The starting design was a 92-residue minibinder aimed at an HTH merR-type domain-containing protein from Mycobacterium. All structures here were computed, and every statement about binding rests on a prediction rather than a measurement.

Target sequence: MTTPADNSLTTKAVAERLDTDPKTLRVFLRATSQGVGSGSRYTFTNKDVAPLKAKFTKWAAEREGAKKAKEDEAKSA

Starting design: SRAKRLAAIRSIEDELIDLGYPGEPNGPYLSLPDLISDTYNVVDDYAEYLSESDLAKLEAVINRYKRMAKNAKPISKAEHDKMVRDLVAALQ

Predicted complex (target, then binder):
């Protein structure tokens, strides 16, 4: 078992812990301004994971609902 | 290997093109600073398949765009796609 450094989790490592892919996580981070800096690499610590997971779960549910509503609207046309 | 390098370049291009809201063809695009931040993270995911020279070339393109970034306003899809094309072209 590999233990990541406390202040060096990549977006890929965080995505694995949130059971999502890195692409979706990047969209979430940008949309909610979580830990991203203007023109800087994002890094996270192990302590960041639980709060991010909670916020990500809420965001993903809301986003999926909005996406489905758009799809339903398109099909009605 | 050469095949893995080419596949990594394609993957970087595909992921960067989709950095807007996936499934939102008319959605807002990243500001240039946000795009730069996400570019670093995408490149880092595939860096193991790229040479140090490749990474330096990508960094040079990124630094050119960082010097152009003036605000956090969203950029157009055309500007977004152009940065992606410039990154891929640097590795040709």
């Amino acid at each position: 078992m590999t233990t990541p450094a406390d202040n060096s989790l990549t977006t890929k490592a965080v995505a694995e812990r949130l059971d999502t892919d890195p692409k979706t996580l990047r969209v979430f981070l940008r949309a909610t301004s979580q830990g991203v800096g203007s023109g800087s690499r994002y890094t996270f610590t192990n302590k960041d994971v639980a709060p991010l997971k909670a916020k990500f779960t809420k965001w993903a549910a809301e986003r999926e609902g909005a996406k489905k509503a758009k799809e339903d609207e398109a099909k009605s046309a | 290997s050469r095949a893995k390098r080419l596949a990594a370049i394609r993957s970087i291009e595909d992921e960067l093109i989709d950095l807007g809201y996936p499934g939102e063809p008319n959605g807002p695009y990243l500001s240039l600073p946000d795009l730069i931040s996400d570019t670093y993270n995408v490149v880092d995911d595939y860096a193991e398949y790229l040479s140090e020279s490749d990474l330096a070339k990508l960094e040079a393109v990124i630094n050119r765009y960082k010097r152009m970034a003036k605000n956090a306003k969203p950029i157009s899809k055309a500007e977004h796609d152009k940065m992606v094309r410039d990154l891929v072209a640097a590795l040709q």

The binder laid its second helix along the target's G37–Y42 loop. There, binder P33 and S37 hydrogen-bonded to the backbone, D38 bonded to target Y42, and N41 reached over to target T11. Binder E15, D18, D44 and D45 formed salt bridges with target R26, K23, R41 and R26, respectively. In the loop after the binder's first helix, Y21 rested against target V27 and R30.

## Variant 1

Next to the starting design, G20→P + Y21→H was predicted to bind about equally well. Proline gave the binder's loop new contacts with target R26 and V27, while histidine lost the tyrosine's hold on V27 and R30. The two effects may have cancelled, and neither change was kept.

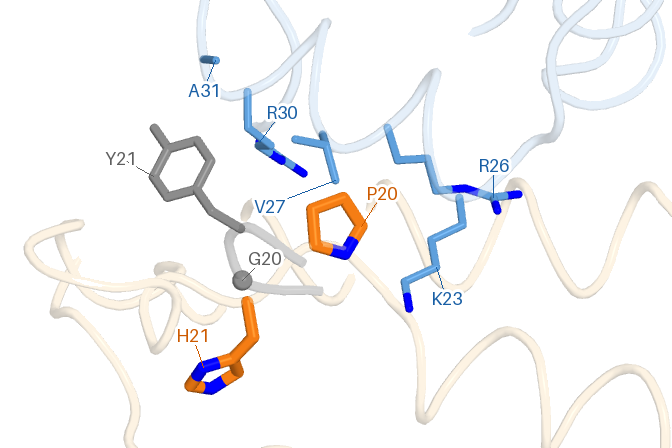
G20→P + Y21→H near target R26, V27 and R30, with old side chains gray, new ones orange and target residues blue. Dashes in these pictures mark polar contacts in a single prediction; the text goes by what most predictions agree on, which may be fewer bonds.

## Variant 2

The sequence containing P22→E + E24→D bound with roughly unchanged tightness in the prediction. Neither loop residue had steadily touched the target before, and the variant could not be placed reliably, so any new contacts were unknown. The starting design remained the current lead.

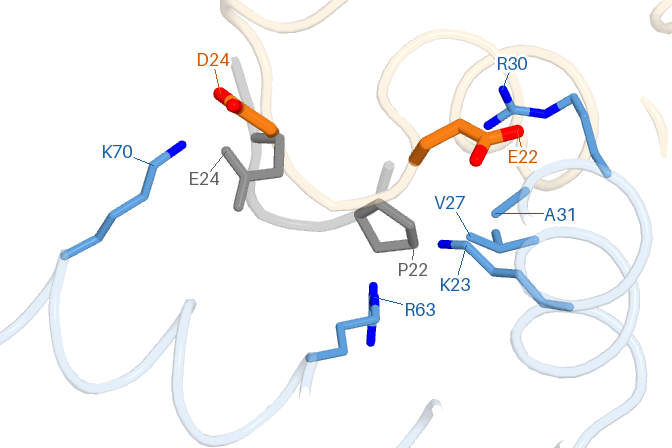
P22→E + E24→D, overlaid on the earlier pose, near target K23, V27, R30 and R63.

## Variant 3

When L30→I + I36→K was introduced, expected binding stayed about the same. Binder L30 had leaned on target R30, and I36 on target G39. The new binding position was uncertain, making this weak evidence that either site tolerates substitution. The pair was dropped.

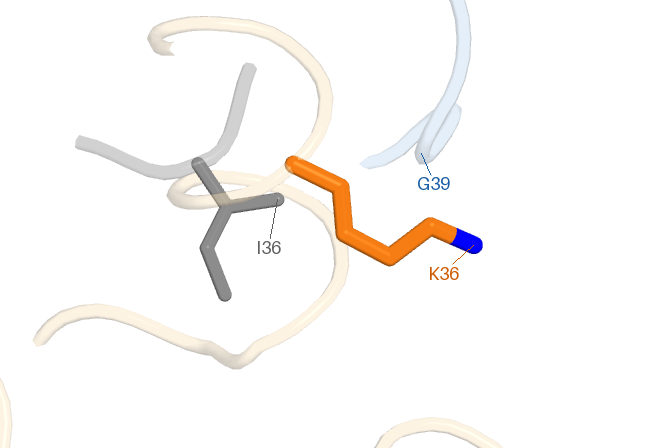
I36→K beside target G39.

## Variant 4

With E15→H + P22→Y, computed binding came out about equal to the current lead. Histidine removed the acid that had paired with target R26, hinting that this bridge was dispensable. However, the model gave no dependable placement, and the current lead stayed as it was.

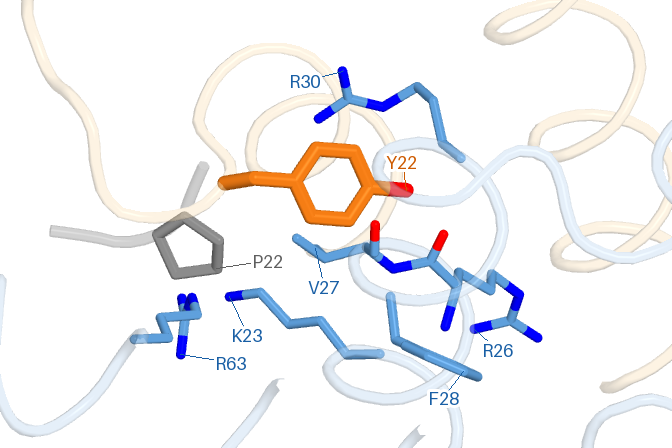
P22→Y, overlaid on the earlier pose, near target K23, V27 and R30.

## Variant 5

Compared with the current lead, D34→E + N41→Q was predicted to bind better. Each change lengthened a second-helix side chain by one carbon. D34 had rested on target R30, whereas E34 lay against target G37 and made a backbone-to-backbone hydrogen bond with it. Q41 kept the bond to target T11 and added one to the backbone of target Y42.

Binder D45 also gained a bond to target T11's backbone, suggesting that the helix had seated more closely. The changes could not be credited separately, and both entered the current lead.

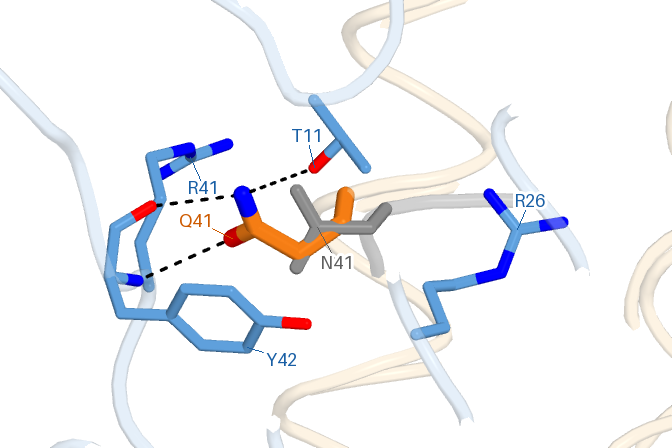
N41→Q among target T11, R26, R41 and Y42.

## Variant 6

The sequence with D18→E + E34→M was predicted to bind more loosely. E18 preserved the salt bridge to target K23. M34 touched target R30 and G37 but lost the backbone bond, and binder D45 lost its bond to target T11. That may reflect a shifted helix, though either change could have been responsible. Both were discarded.

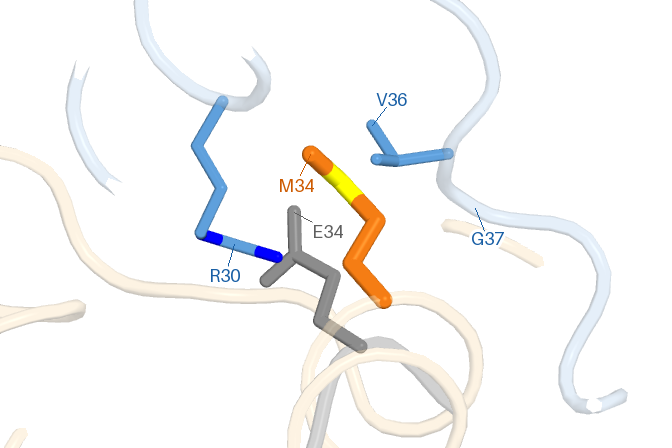
E34→M beside target R30, V36 and G37.

## Variant 7

Introducing D44→L + D45→I weakened predicted binding sharply, and no reliable complex emerged. D44 had paired with target R41, while D45 had bridged to target R26 and bonded to the backbone of target T11 and K12. Hydrocarbon side chains can do neither job, which probably explains the loss.

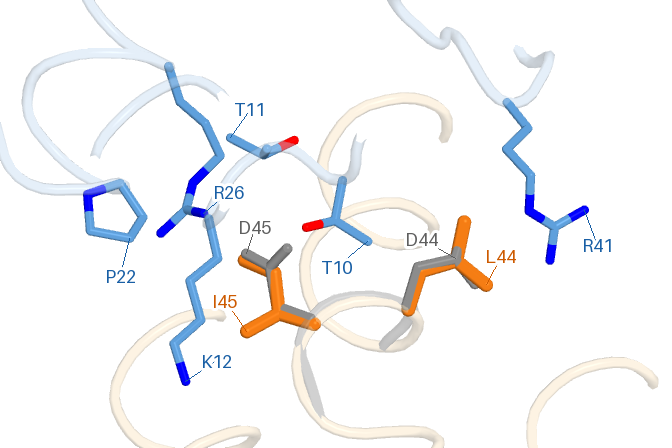
D44→L + D45→I, overlaid on the earlier pose, near target T11, K12, R26 and R41.

## Variant 8

With E34→R + Y40→R, modelled binding came out far weaker than for the current lead. E34 had sat against target G37, and Y40 against target S40 and R41. The variant's placement was unresolved, but adding two positive charges near target R30 and R41 plausibly caused repulsion.

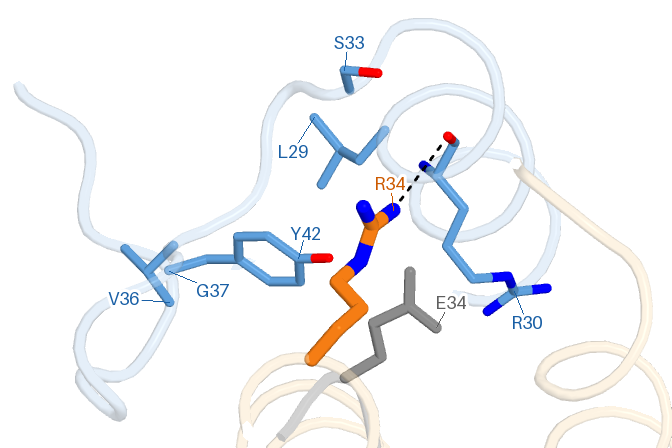
E34→R near target R30, G37 and Y42.

## Variant 9

Against the current lead, E15→S + P33→L + I36→E was predicted to bind much worse, with no trustworthy docking. Serine removed the charge pairing with target R26. The other changes hit the start of the binder's second helix, where P33 had bonded through its backbone to target G39 and I36 had covered that glycine. Disturbing this close fit was one possible cause.

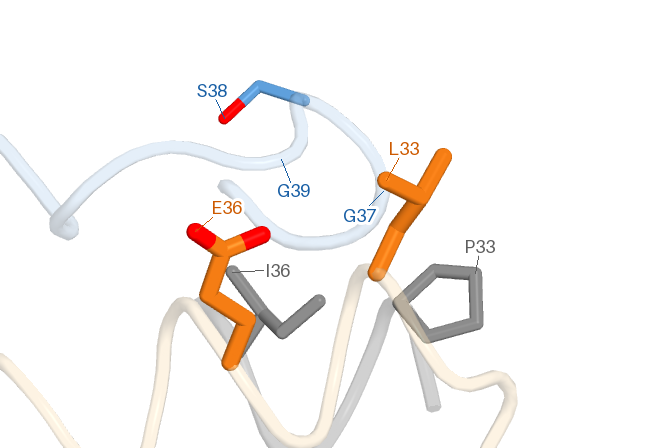
P33→L + I36→E beside target G37, S38 and G39.

## Variant 10

The sequence containing E13→K + P22→E + L35→M bound far more tightly in the prediction and became the current lead. Binder P22 had only grazed target K23, whereas E22 settled against target V27. Elsewhere, binder D38 gained a salt bridge to target R26 as D45 lost its own, and D38 gave up its bond to target Y42. Binder P33 met target S38, and Y46 met target K12.

Neither K13 nor M35 steadily touched the target, though they may have influenced the binder's shape. P22→E had brought no gain in variant 2, with different companions, so the credit belongs to the set.

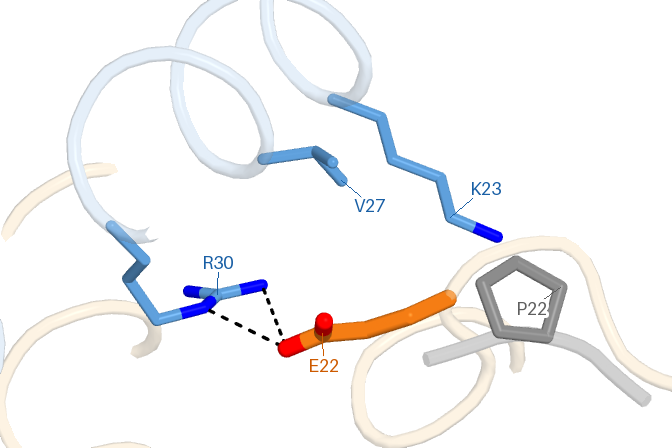
P22→E near target K23, V27 and R30.

## Variant 11

Once D38→Y + D45→R was introduced, expected binding fell steeply and the pose became unreliable. D38 had bridged target R26 and R30, which a bulky, neutral tyrosine cannot do. Arginine at 45 replaced an acceptor for the target's T11 and K12 backbone with a positive group, probably a poor match there.

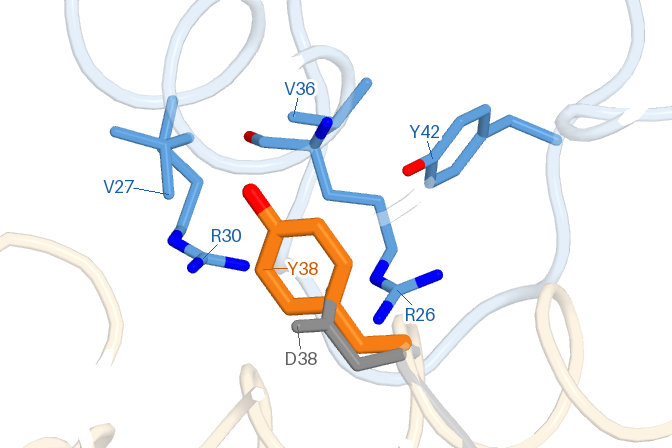
D38→Y, overlaid on the earlier pose, near target R26, R30 and Y42.

## Variant 12

With E34→Y + Y40→E, computed binding came out much weaker, and the binder had no well-defined position. A large ring replaced the glutamate fitted against target R30 and G37, while the ring covering target S40 and R41 disappeared. Either could have spoiled the fit along the target's loop.

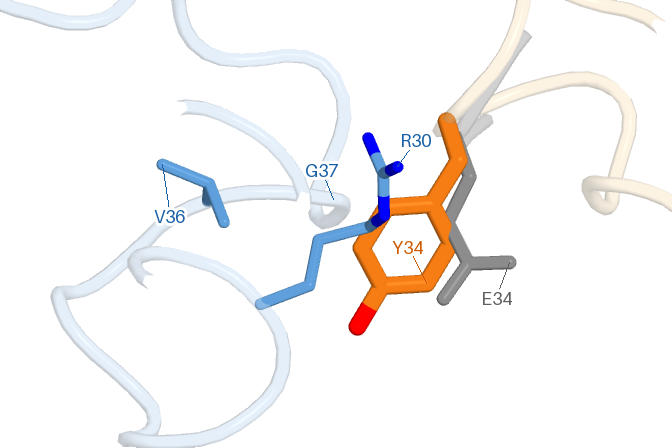
E34→Y beside target R30, V36 and G37.

## Variant 13

Relative to the current lead, D44→E + D45→Q + E59→L was predicted to bind far worse. E44 retained its charge, but leucine removed a third-helix salt bridge to target R41, and glutamine neutralized the residue bonded to target T11 and K12. Lost charge was a reasonable suspect, although the complex was too uncertain to confirm it.

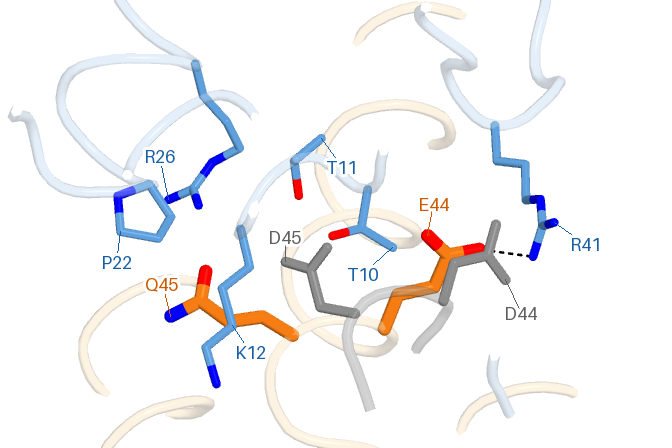
D44→E + D45→Q near target T11, K12 and R41.

## Variant 14

The sequence carrying K4→E + E34→D + Q41→M was modelled as binding much more loosely. Position 4 stayed clear of the target. The shorter D34 only brushed target R30 and G37 and lost the backbone bond. M41 lay among target T11, R26, L29 and V36, but that packing apparently did not replace glutamine's hydrogen bonds to target T11 and Y42.

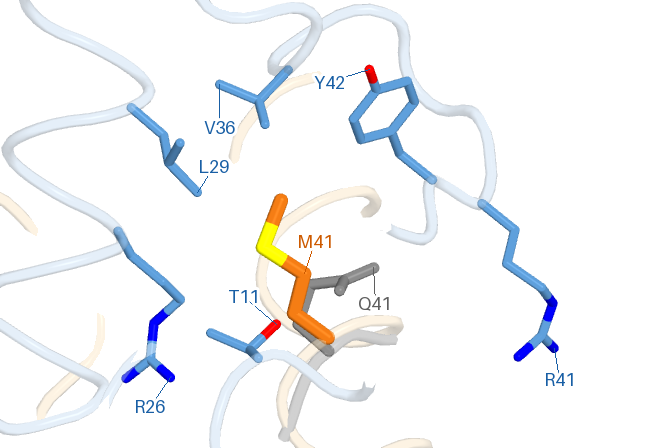
Q41→M among target T11, R26, L29, V36 and Y42.

## Variant 15

When A3→L + D18→N + Q41→M went in, predicted binding again dropped steeply. Position 3 made no steady contact. Neutral N18 lost both the salt bridge and the backbone bond to target K23, and M41 again traded hydrogen bonds for packing. Two large losses cast suspicion on methionine, but it was never tested alone.

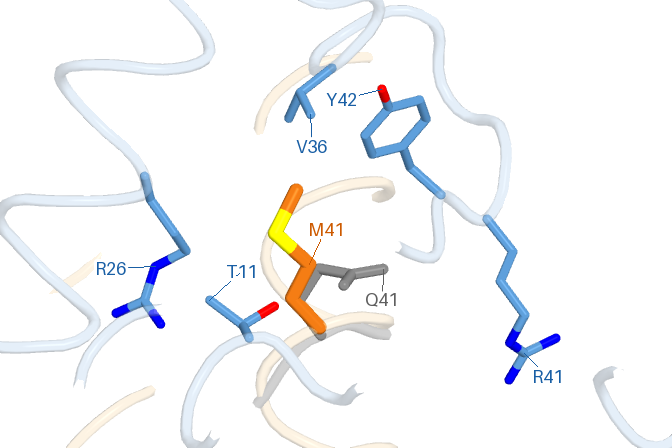
Q41→M near target T11, R26, V36 and Y42.

## Variant 16

With E15→Q + E24→D, predicted binding came out stronger, and this became the current lead. Q15 gave up the salt bridge to target R26 and only skimmed target P22 and R26, while position 24 still made no steady contact. These contacts do not explain the gain, though binder D38 already supplied an acid for R26.

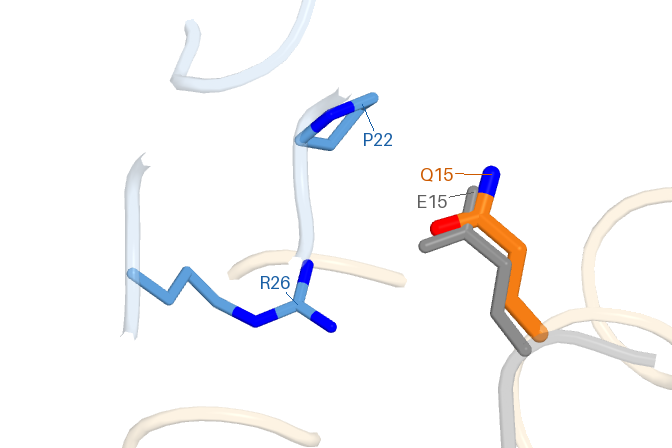
E15→Q near target P22 and R26.

## Variant 17

Next to the current lead, E34→N + Y40→E + Q41→G was predicted to bind far worse. N34 kept touching target R30 but left G37, and glycine removed the bonds to target T11 and Y42. E40 gained a salt bridge to target R41 but no longer covered G39 and S40, and binder D38 lost its bridge to target R26. The new charge pair seemed unable to offset so many losses.

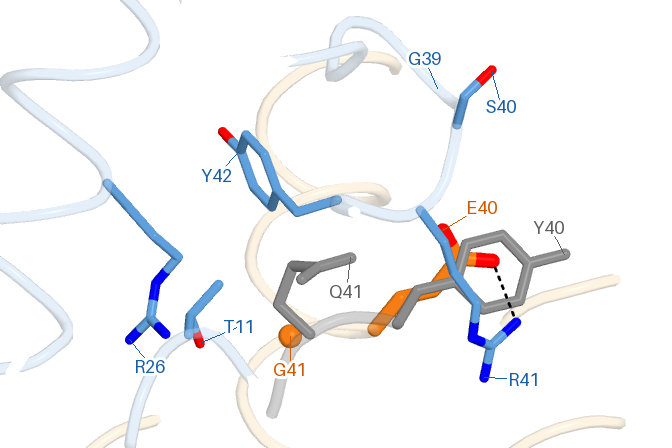
Y40→E + Q41→G near target T11, S40, R41 and Y42.

## Variant 18

The sequence containing D18→E + Q41→V + D45→T was expected to bind much more loosely. E18 kept the salt bridge to target K23 but lost the backbone bond. V41 and T45 both bonded to target T11, yet the bonds to the target's Y42 and K12 backbone vanished. Binder E34 also left target G37, suggesting a shifted helix that a new bridge from binder E48 to target K12 could not compensate for.

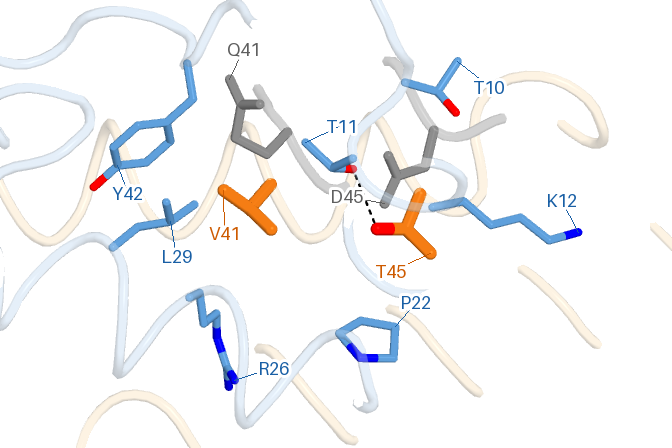
Q41→V + D45→T near target T11, K12, P22 and Y42.

## Variant 19

Introducing L30→V + Y46→A greatly weakened computed binding and left the placement in doubt. Both changes shrank side chains, one that had leaned on target R30 and one on target K12. Lost packing at these edges of the interface, or within the binder itself, was a plausible reason.

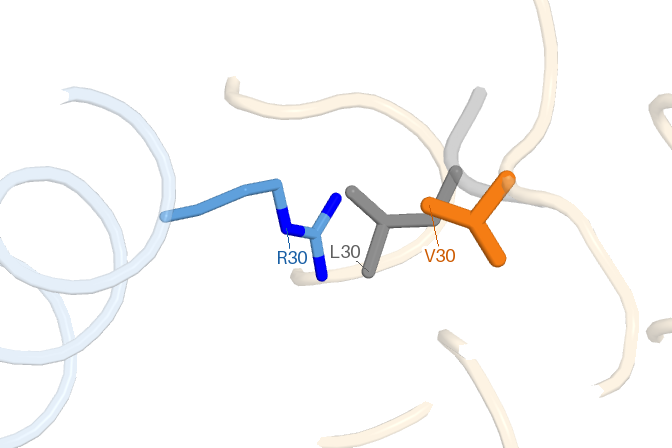
L30→V beside target R30.

## What this target wants

The best design was variant 16, carrying E13→K + E15→Q + P22→E + E24→D + D34→E + L35→M + N41→Q. It had a confidently modelled interface and was predicted to bind far better than the start.

Final design: SRAKRLAAIRSIKDQLIDLGYEGDPNGPYLSLPEMISDTYQVVDDYAEYLSESDLAKLEAVINRYKRMAKNAKPISKAEHDKMVRDLVAALQ

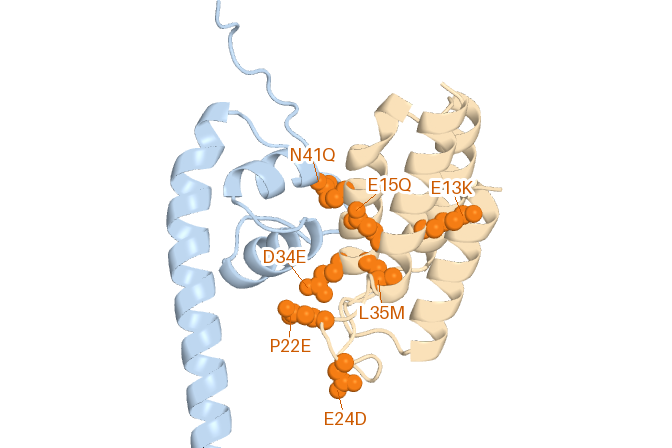
The whole final complex, with the target pale blue, the binder pale orange and side chains that differ from the start as orange spheres.

The predictions favored a helix held closely against the target's G37–Y42 loop by backbone hydrogen bonds, with proline at binder position 33, glutamate at 34 and serine at 37. At 41 they favored glutamine, long and polar enough to link target T11 with the backbone of target Y42.

Around that core, they favored well-placed acids: binder D18 for target K23, E22 for R63, D38 for R26 and R30, D44 for R41, and D45 for the T11–K12 backbone. Larger side chains supplied packing, with binder L30 on target R30, Y40 on G39–R41 and Y46 on K12.

Because changes always came in groups, these preferences remain inferences. The predictions argued against arginine at binder positions 34, 40 or 45, removing the acids at 18, 38, 44 or 45, putting methionine, valine or glycine at 41, and trimming 30 and 46 together. Salt bridges were not automatically useful, since the best design did without the one at position 15.